# Side-chain replacements in a nanobody against a winged helix-turn-helix protein

The target was a bacterial winged helix-turn-helix domain-containing protein.

Target sequence: MYLDYNNRIAFHKNRKINLTVKEFDILFFLASYPGQVFTHRQIYETVWGKEYFCDEGNVTAHIGHIRKKIELDPRNPVFIQTVRGIGYKFAKK

Starting nanobody, numbered sequentially along the chain: EVQLVESGGGLVQAGGSLRLSCVASGITLSTVNLAWYRQPPGNERDWVATIFRSAGTYADSVKGRFTVSRDNAKNTLYLQMNSLEPEDTATYYCWDHINNIWGQGTLVTVSS

The predicted pose of the binder on its target:
Amino acid sequence: MYLDYNNRIAFHKNRKINLTVKEFDILFFLASYPGQVFTHRQIYETVWGKEYFCDEGNVTAHIGHIRKKIELDPRNPVFIQTVRGIGYKFAKK
Amino acid sequence: EVQLVESGGGLVQAGGSLRLSCVASGITLSTVNLAWYRQPPGNERDWVATIFRSAGTYADSVKGRFTVSRDNAKNTLYLQMNSLEPEDTATYYCWDHINNIWGQGTLVTVSS
């Protein structure tokens, strides 16, 4: 999987993946720090650039949409992994 | 060639402050994400803080005490460290994840 930070373009298996701006930024942020667990608050504040007040479901919904686009089976993700009770991480290679 | 050079480390008493600098060459800082890591004596490198586009994100152990920022005109990343504790003692590195380039590190020692 290839991510072009400046143009916000993602490719997987030589195909362009159609990600929204927020979906790309979440994916790129997580993929930049493989193995590092980030909380919902950390992801939100980093990607939205503002203080987290409320809906953890906003980040969770975006992760779900990203998984549907990049994972072979979104229910058994291999790229973006859930760390139960904490948040999300991108898999180490 | 991309190079990152950290500076600003030293000996400081607990409760004190330091500002670390990471000067970049061979890249334009505004187009990359940089991070601060630290390696305590005898331990592995731990993530400290990231600046992503224009927002800072911090490890829980430093949140509220450390602030990451950058000055694009000087091509420099900063880490302002306040309320330092002995467990903050480490060699601090900046990292460019796009080019997978590390700096040489700057040692911070916090005495009790």

All structures and binding effects described here are model predictions, and experiments might show otherwise.

1. What T50I and A55Y, both in CDR2, did to predicted binding was leave it about where it stood. The binder's Thr50 had rested against target Tyr33, and isoleucine kept that contact while also reaching target Phe38. At binder position 55, alanine had lain against target Thr46, whereas tyrosine met Gly49 instead. A wider nonpolar contact and an exchange of partners thus brought no net gain, and the starting design remained the running best.

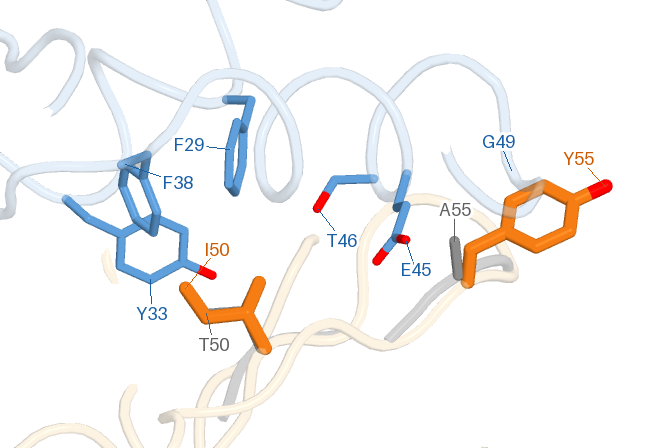
T50I and A55Y near target Tyr33, Phe38, Thr46 and Gly49, with old side chains in gray, new ones in orange and target residues in blue. Throughout, dashed lines are the polar contacts of just the one model drawn; the text counts only contacts that most of the models share.

2. Binding-wise, the variant with S30N in CDR1, A55V in CDR2 and H97M in CDR3 was predicted to be impaired. The binder's Ser30 had no stable partner, its Ala55 touched target Thr46, and its His97 formed a hydrogen bond with target Ser32. Methionine is a poor substitute for that polar interaction, which may have mattered. The variant could not be placed reliably on the target, however, so its new contacts were unknown.

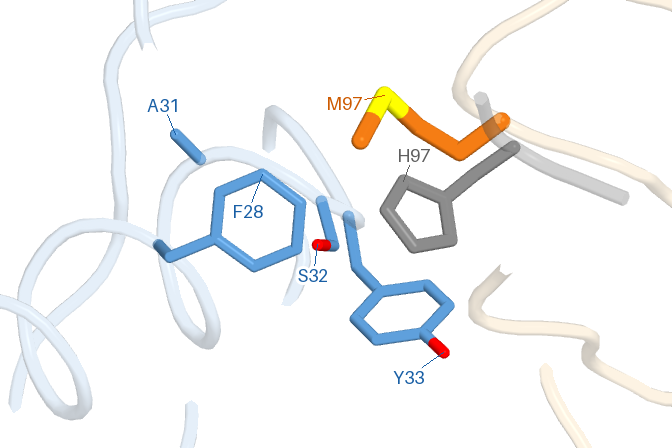
H97M beside target Phe28, Ala31, Ser32 and Tyr33.

3. In this binder, N33D in CDR1 together with H97Q reduced predicted binding. The binder's Asn33 had been hydrogen-bonded to target Tyr5, and its His97 to target Ser32. Aspartate keeps the shape of asparagine but trades a hydrogen-bond donor for a negative charge, while glutamine stays polar but lacks the histidine ring. No dependable complex emerged to show which change was harder to accommodate.

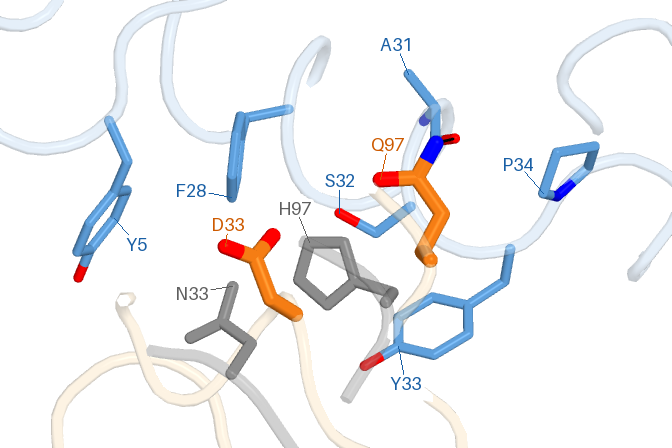
H97Q and N33D with target Tyr5, Phe28, Ser32 and Tyr33.

4. The effect of F52V in CDR2 and W95M in CDR3 was to weaken predicted binding. The binder's Phe52 had lain among target Tyr5, Asp25, Phe28, Phe29 and Thr46, and its Trp95 against target Tyr33. The variant's position was uncertain, but valine is probably too short to span the site that the phenyl ring had filled. Because a second aromatic side chain was removed at the same time, the loss could not be assigned to either alone.

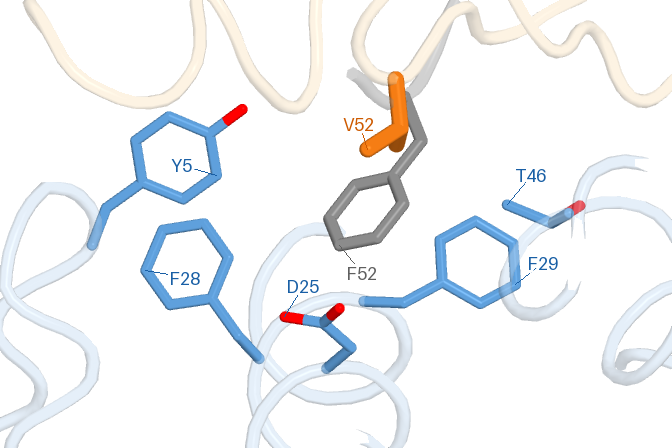
F52V among target Tyr5, Asp25, Phe28, Phe29 and Thr46, with the variant superimposed on the earlier design's pose.

5. The variant carrying F52H and R53D in CDR2 was impaired in its modelled binding. The binder's Arg53 had formed a salt bridge with target Asp25 and a hydrogen bond with target Tyr5, although it also lay near the like charge of target Arg8. Aspartate would be expected to turn the attraction to Asp25 into repulsion, and histidine would put a smaller, more polar ring beside target Phe28 and Phe29. Both explanations were inferences, since no binding mode was established.

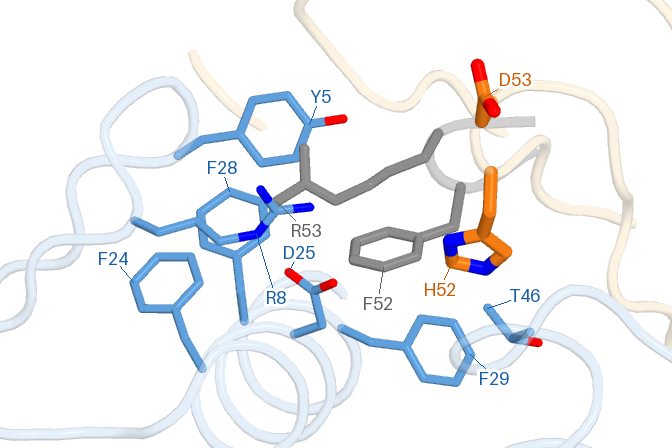
F52H and R53D, overlaid on the earlier design's pose, near target Tyr5, Arg8, Asp25, Phe28 and Phe29.

6. Introducing T31L in CDR1 and H97F lowered predicted binding. The binder's Thr31 had only grazed target Tyr5 and Asn6, so it had little contact to lose. Phenylalanine preserved a ring at binder position 97 but could not form the hydrogen bond to target Ser32. A polar side chain may suit that serine better, although the unresolved placement left open a cost from the bulkier leucine.

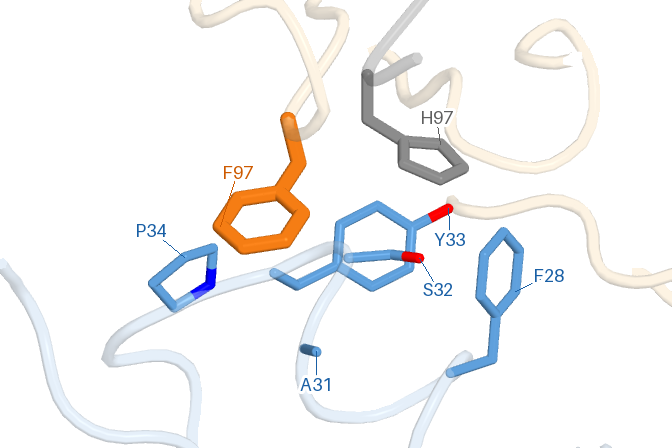
H97F next to target Phe28, Ser32, Tyr33 and Pro34.

7. What R53E and T57I, both in CDR2, were predicted to do to binding was weaken it. Glutamate again put a negative charge where the binder's arginine had paired with target Asp25. The binder's Thr57 had touched target Gln42 and formed a hydrogen bond with target Thr46, which the isoleucine side chain cannot do. This variant also lacked a trustworthy pose, but it agreed with variant 5 in suggesting that nearby target Arg8 was not enough to make an acid welcome.

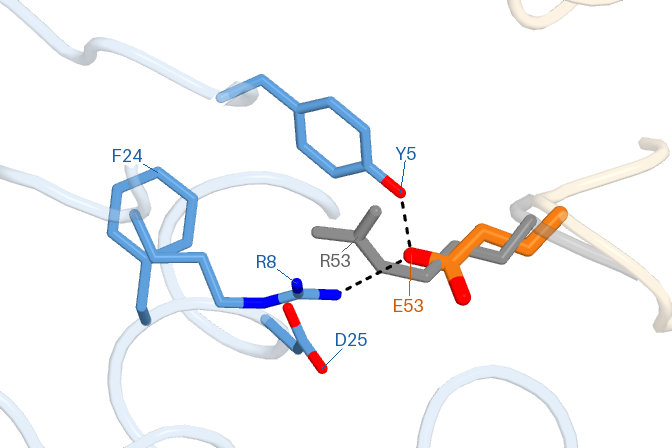
R53E with target Tyr5, Arg8, Phe24 and Asp25.

8. In terms of predicted binding, the T57I and H97Q variant was impaired. The replacements altered the binder residues that had been hydrogen-bonded to target Thr46 and Ser32, respectively, and the model did not settle on a complex. Loss of the threonine hydroxyl was a plausible cause, but neither replacement had been examined alone. The starting design was still the running best.

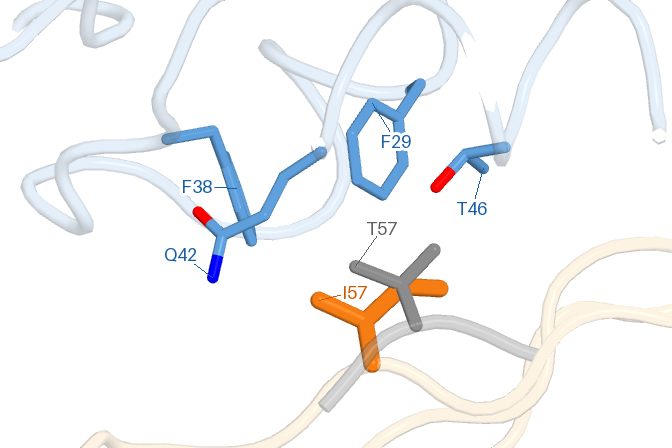
T57I near target Phe29, Phe38, Gln42 and Thr46.

9. In this binder, L34Q in CDR1 together with T50I greatly boosted predicted binding. The binder's Ile50 now lay against target Phe29, Tyr33 and Phe38, an aromatic cluster well suited to a branched hydrocarbon, where threonine had reached only Tyr33. Binder residue 34 merely brushed target Tyr33, whether leucine or glutamine. Elsewhere, the binder's Val32 gained contact with target Tyr5 and Phe28, and its Asn33 gained a hydrogen bond to target Tyr33. Its Arg53 lost contact with target Tyr5, and its Ile98 with target Phe28. Since T50I had brought no net gain in variant 1, Gln34 may have helped indirectly by reseating CDR1. Both replacements were carried forward in the new running best.

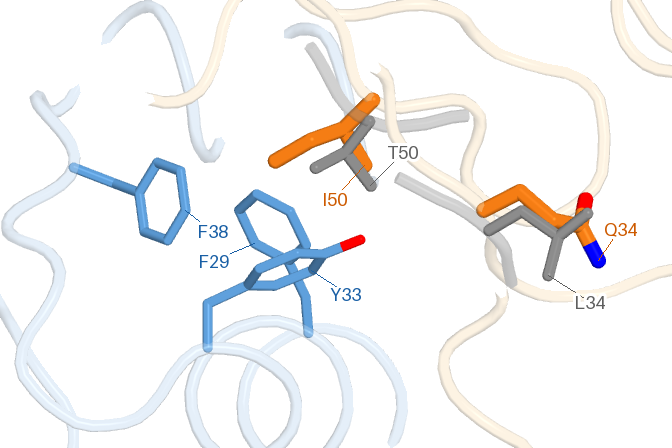
T50I and L34Q with target Phe29, Tyr33 and Phe38.

10. The effect of Y58Q in CDR2 and H97Q was to strengthen predicted binding. Binder residue 58 kept its hydrogen bond to target Gln42, a backbone interaction that did not require tyrosine. The binder's His97 had touched target Phe28 and Ser32 in the running best, and glutamine retained only Ser32. The binder's Thr57 shifted its hydrogen bond from target Thr46 to Glu45, while its Lys63 lost a salt bridge to that glutamate. These contacts did not readily explain the gain. H97Q had also appeared in two weaker variants, so its companions or the surrounding sequence evidently mattered. This variant became the running best.

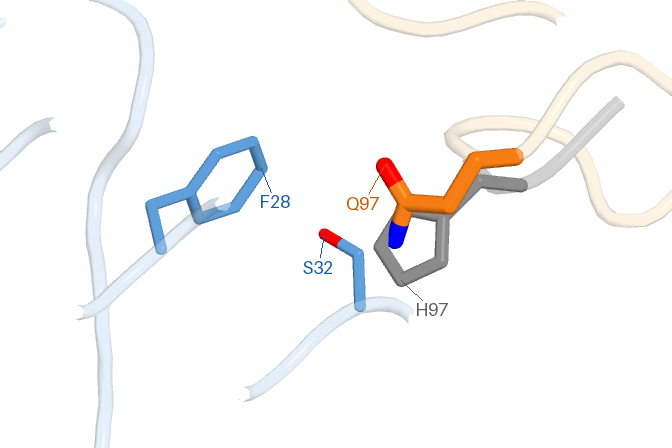
H97Q beside target Phe28 and Ser32.

11. Binding-wise, the variant combining Q34L, F52N and R53K was predicted to be severely impaired, and it could not be positioned with any certainty. Restoring leucine at binder position 34 undid part of variant 9, and lysine kept the positive charge that had faced target Asp25. Asparagine put a small polar amide where the binder's Phe52 had met target Asp25, Phe28, Phe29 and Thr46. Loss of that ring was a likely contributor, in keeping with variants 4 and 5.

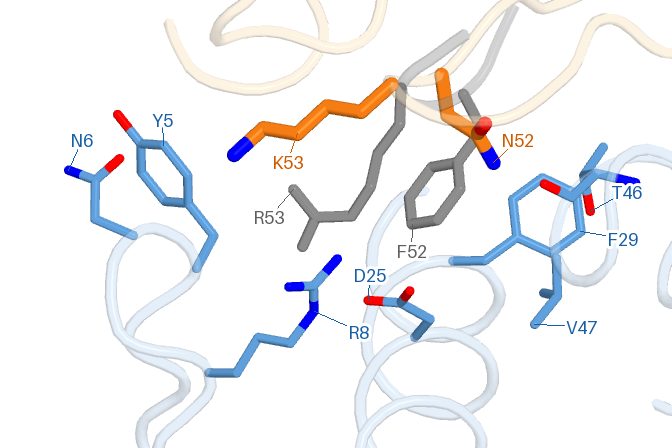
F52N and R53K near target Arg8, Asp25, Phe29 and Thr46, with the variant placed on the earlier design's pose.

12. Together, R53K, T57V and Q97K reduced modelled binding. The binder's Lys53 preserved the salt bridge to target Asp25 and was no longer close to target Arg8, but it lacked arginine's additional packing against the aspartate. The binder's Val57 still touched target Gln42, yet lost both the contact with Thr46 and the hydrogen bond to Glu45. Its Lys97 met target Ser32 as glutamine had. Valine is nearly the same shape as threonine, so this result, like those with isoleucine, suggested a role for the hydroxyl without isolating it.

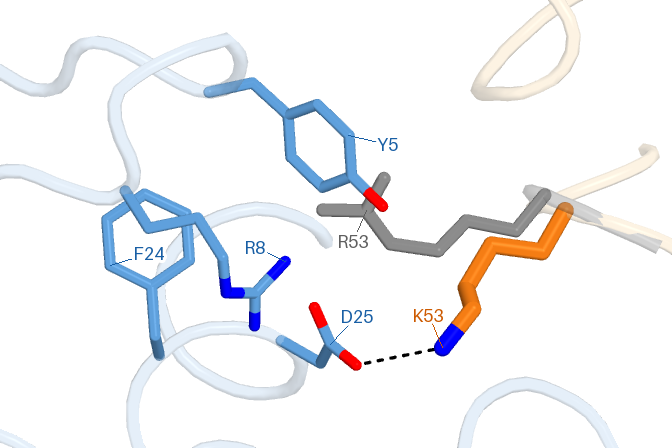
R53K with target Tyr5, Arg8, Phe24 and Asp25.

13. What A55Y and G56A in CDR2, with N100K in CDR3, did to predicted binding was strengthen it. The binder's Ala55 had reached only target Thr46, whereas Tyr55 spread across Thr46, Val47, Trp48 and Gly49, where a helix gives way to a loop. Binder residue 56 remained at the fringe of target Glu45 and Thr46, and residue 100 had no lasting contact before or after. The binder's Trp95 lost its contact with target Tyr33. The broad tyrosine surface offered the most direct explanation, though the same residue had reached only Gly49 in variant 1. All three replacements entered the running best.

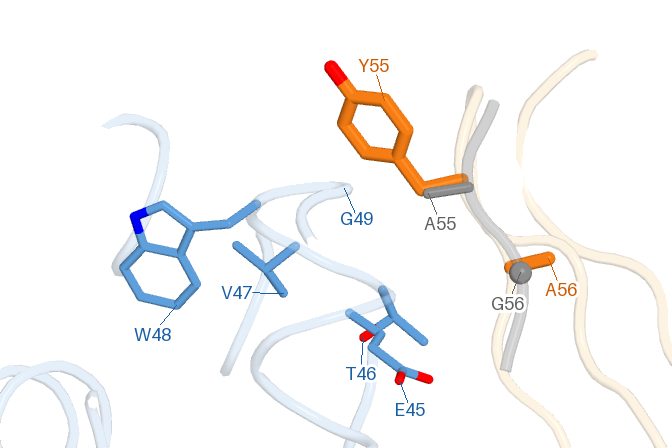
A55Y and G56A along target Glu45, Thr46, Val47, Trp48 and Gly49.

14. The F52P and Q97Y variant was greatly impaired in predicted binding, with no reliable arrangement on the target. Proline removed the binder's ring from beside target Phe28 and Phe29 and would also constrain the CDR2 backbone. Tyrosine added bulk where the binder's Gln97 had met target Ser32. Either could have contributed, although every variant lacking Phe52 had now fared worse.

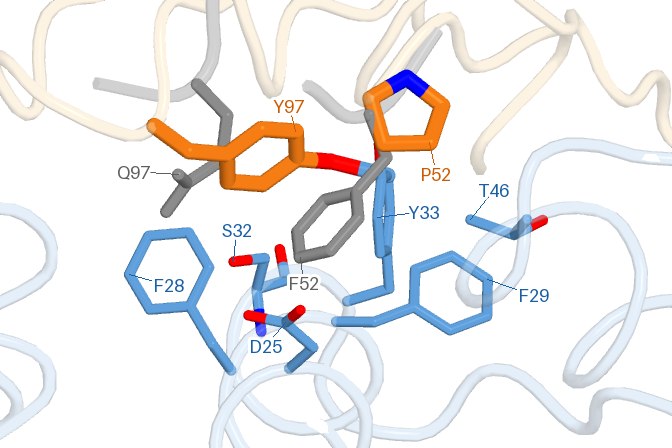
Q97Y and F52P with target Asp25, Phe28, Phe29, Ser32 and Thr46.

15. In this binder, I50T and Y55A, which restored the starting residues, reduced predicted binding. The binder's Thr50 formed a hydrogen bond with target Tyr33 but gave up Phe29 and Phe38, and its Ala55 retained only target Thr46. The binder's Tyr37 and Trp95 gained contact with target Tyr33, while its Arg53 lost a hydrogen bond to the backbone of target Tyr5 and packing against Arg8 and Asp25. The pair of larger side chains, neutral in variant 1, thus appeared valuable in this later sequence.

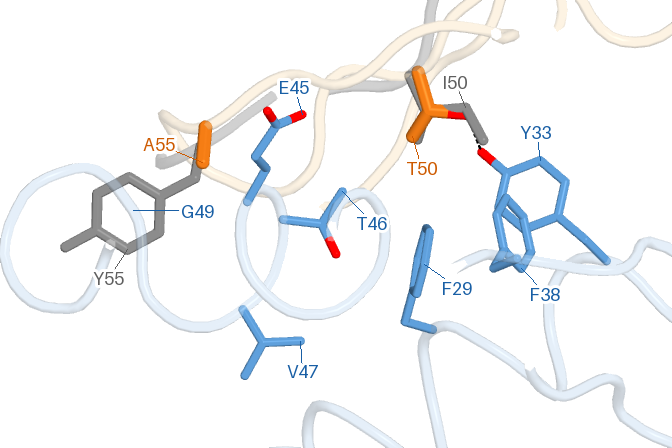
Y55A and I50T near target Phe29, Tyr33, Phe38, Thr46, Val47 and Gly49.

16. The effect of I50H with I98K in CDR3 was to weaken predicted binding. The binder's His50 kept contact with target Phe29 and Tyr33 and formed hydrogen bonds with Tyr33 and Thr46, but lost Phe38. The binder's Ile98, which in the running best lay against target Tyr5 and Phe28, gave way to a lysine with no stable partner. Among other shifts, the binder's Phe52 gained contact with target Tyr5, and its Asn33 lost a hydrogen bond to target Ser32. The new polar bonds apparently did not repay the contacts surrendered.

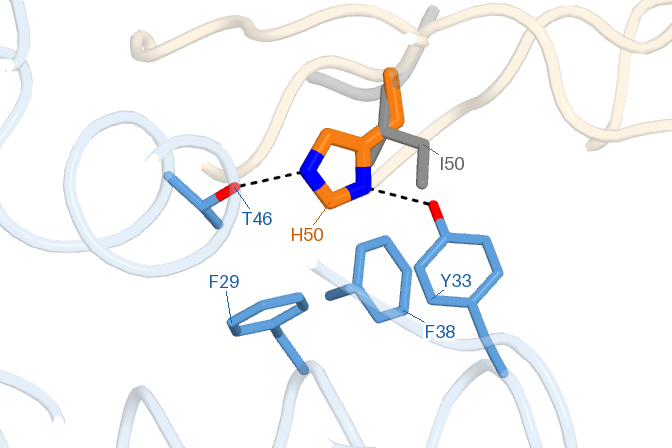
I50H among target Phe29, Tyr33, Phe38 and Thr46.

The best design overall was variant 13, which carried L34Q, T50I, A55Y, G56A, Y58Q, H97Q and N100K. Its interface was modelled with confidence, and its predicted binding was far better than that of the starting nanobody.

Final sequence: EVQLVESGGGLVQAGGSLRLSCVASGITLSTVNQAWYRQPPGNERDWVAIIFRSYATQADSVKGRFTVSRDNAKNTLYLQMNSLEPEDTATYYCWDQINKIWGQGTLVTVSS

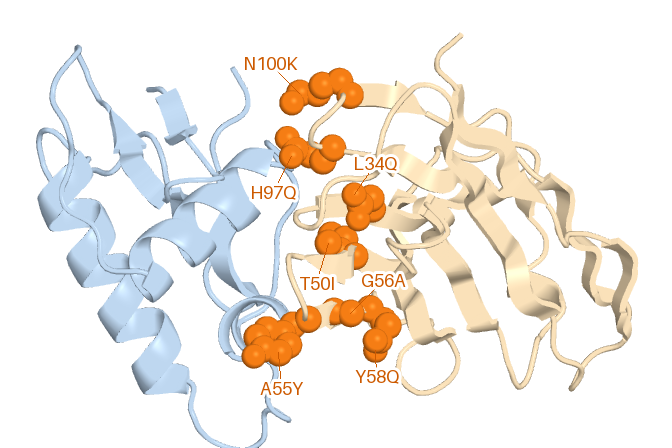
The whole final complex, with the target in pale blue, the binder in pale orange and the side chains that differ from the start as orange spheres.

The predictions favored a binder that covered this target's aromatic residues with nonpolar side chains, chiefly from CDR2. The binder's Phe52 met target Phe28 and Phe29, its Ile50 met Phe29, Tyr33 and Phe38, and its Val32 and Ile98 met Tyr5 and Phe28. The binder's Tyr55 extended the interface over target Thr46 to Gly49, and framework Trp47 covered target Gln36, Phe38 and Gln42.

Around this core, the predictions favored binder Arg53 opposite target Asp25, the hydroxyl of binder Thr57 near target Glu45, and neutral polar side chains at binder positions 33 and 97 beside target Ser32. Framework Asp60 kept its salt bridge with target Arg41, and the binder's Gln34 and Gln58 accompanied gains without new contacts of their own.

The changes to avoid in the binder, as far as these combined replacements could show, were loss of the phenyl ring at 52, an acid at 33 or 53, a polar residue at 50, a purely nonpolar one at 57, a hydrophobic or positively charged one at 97, and lysine at 98.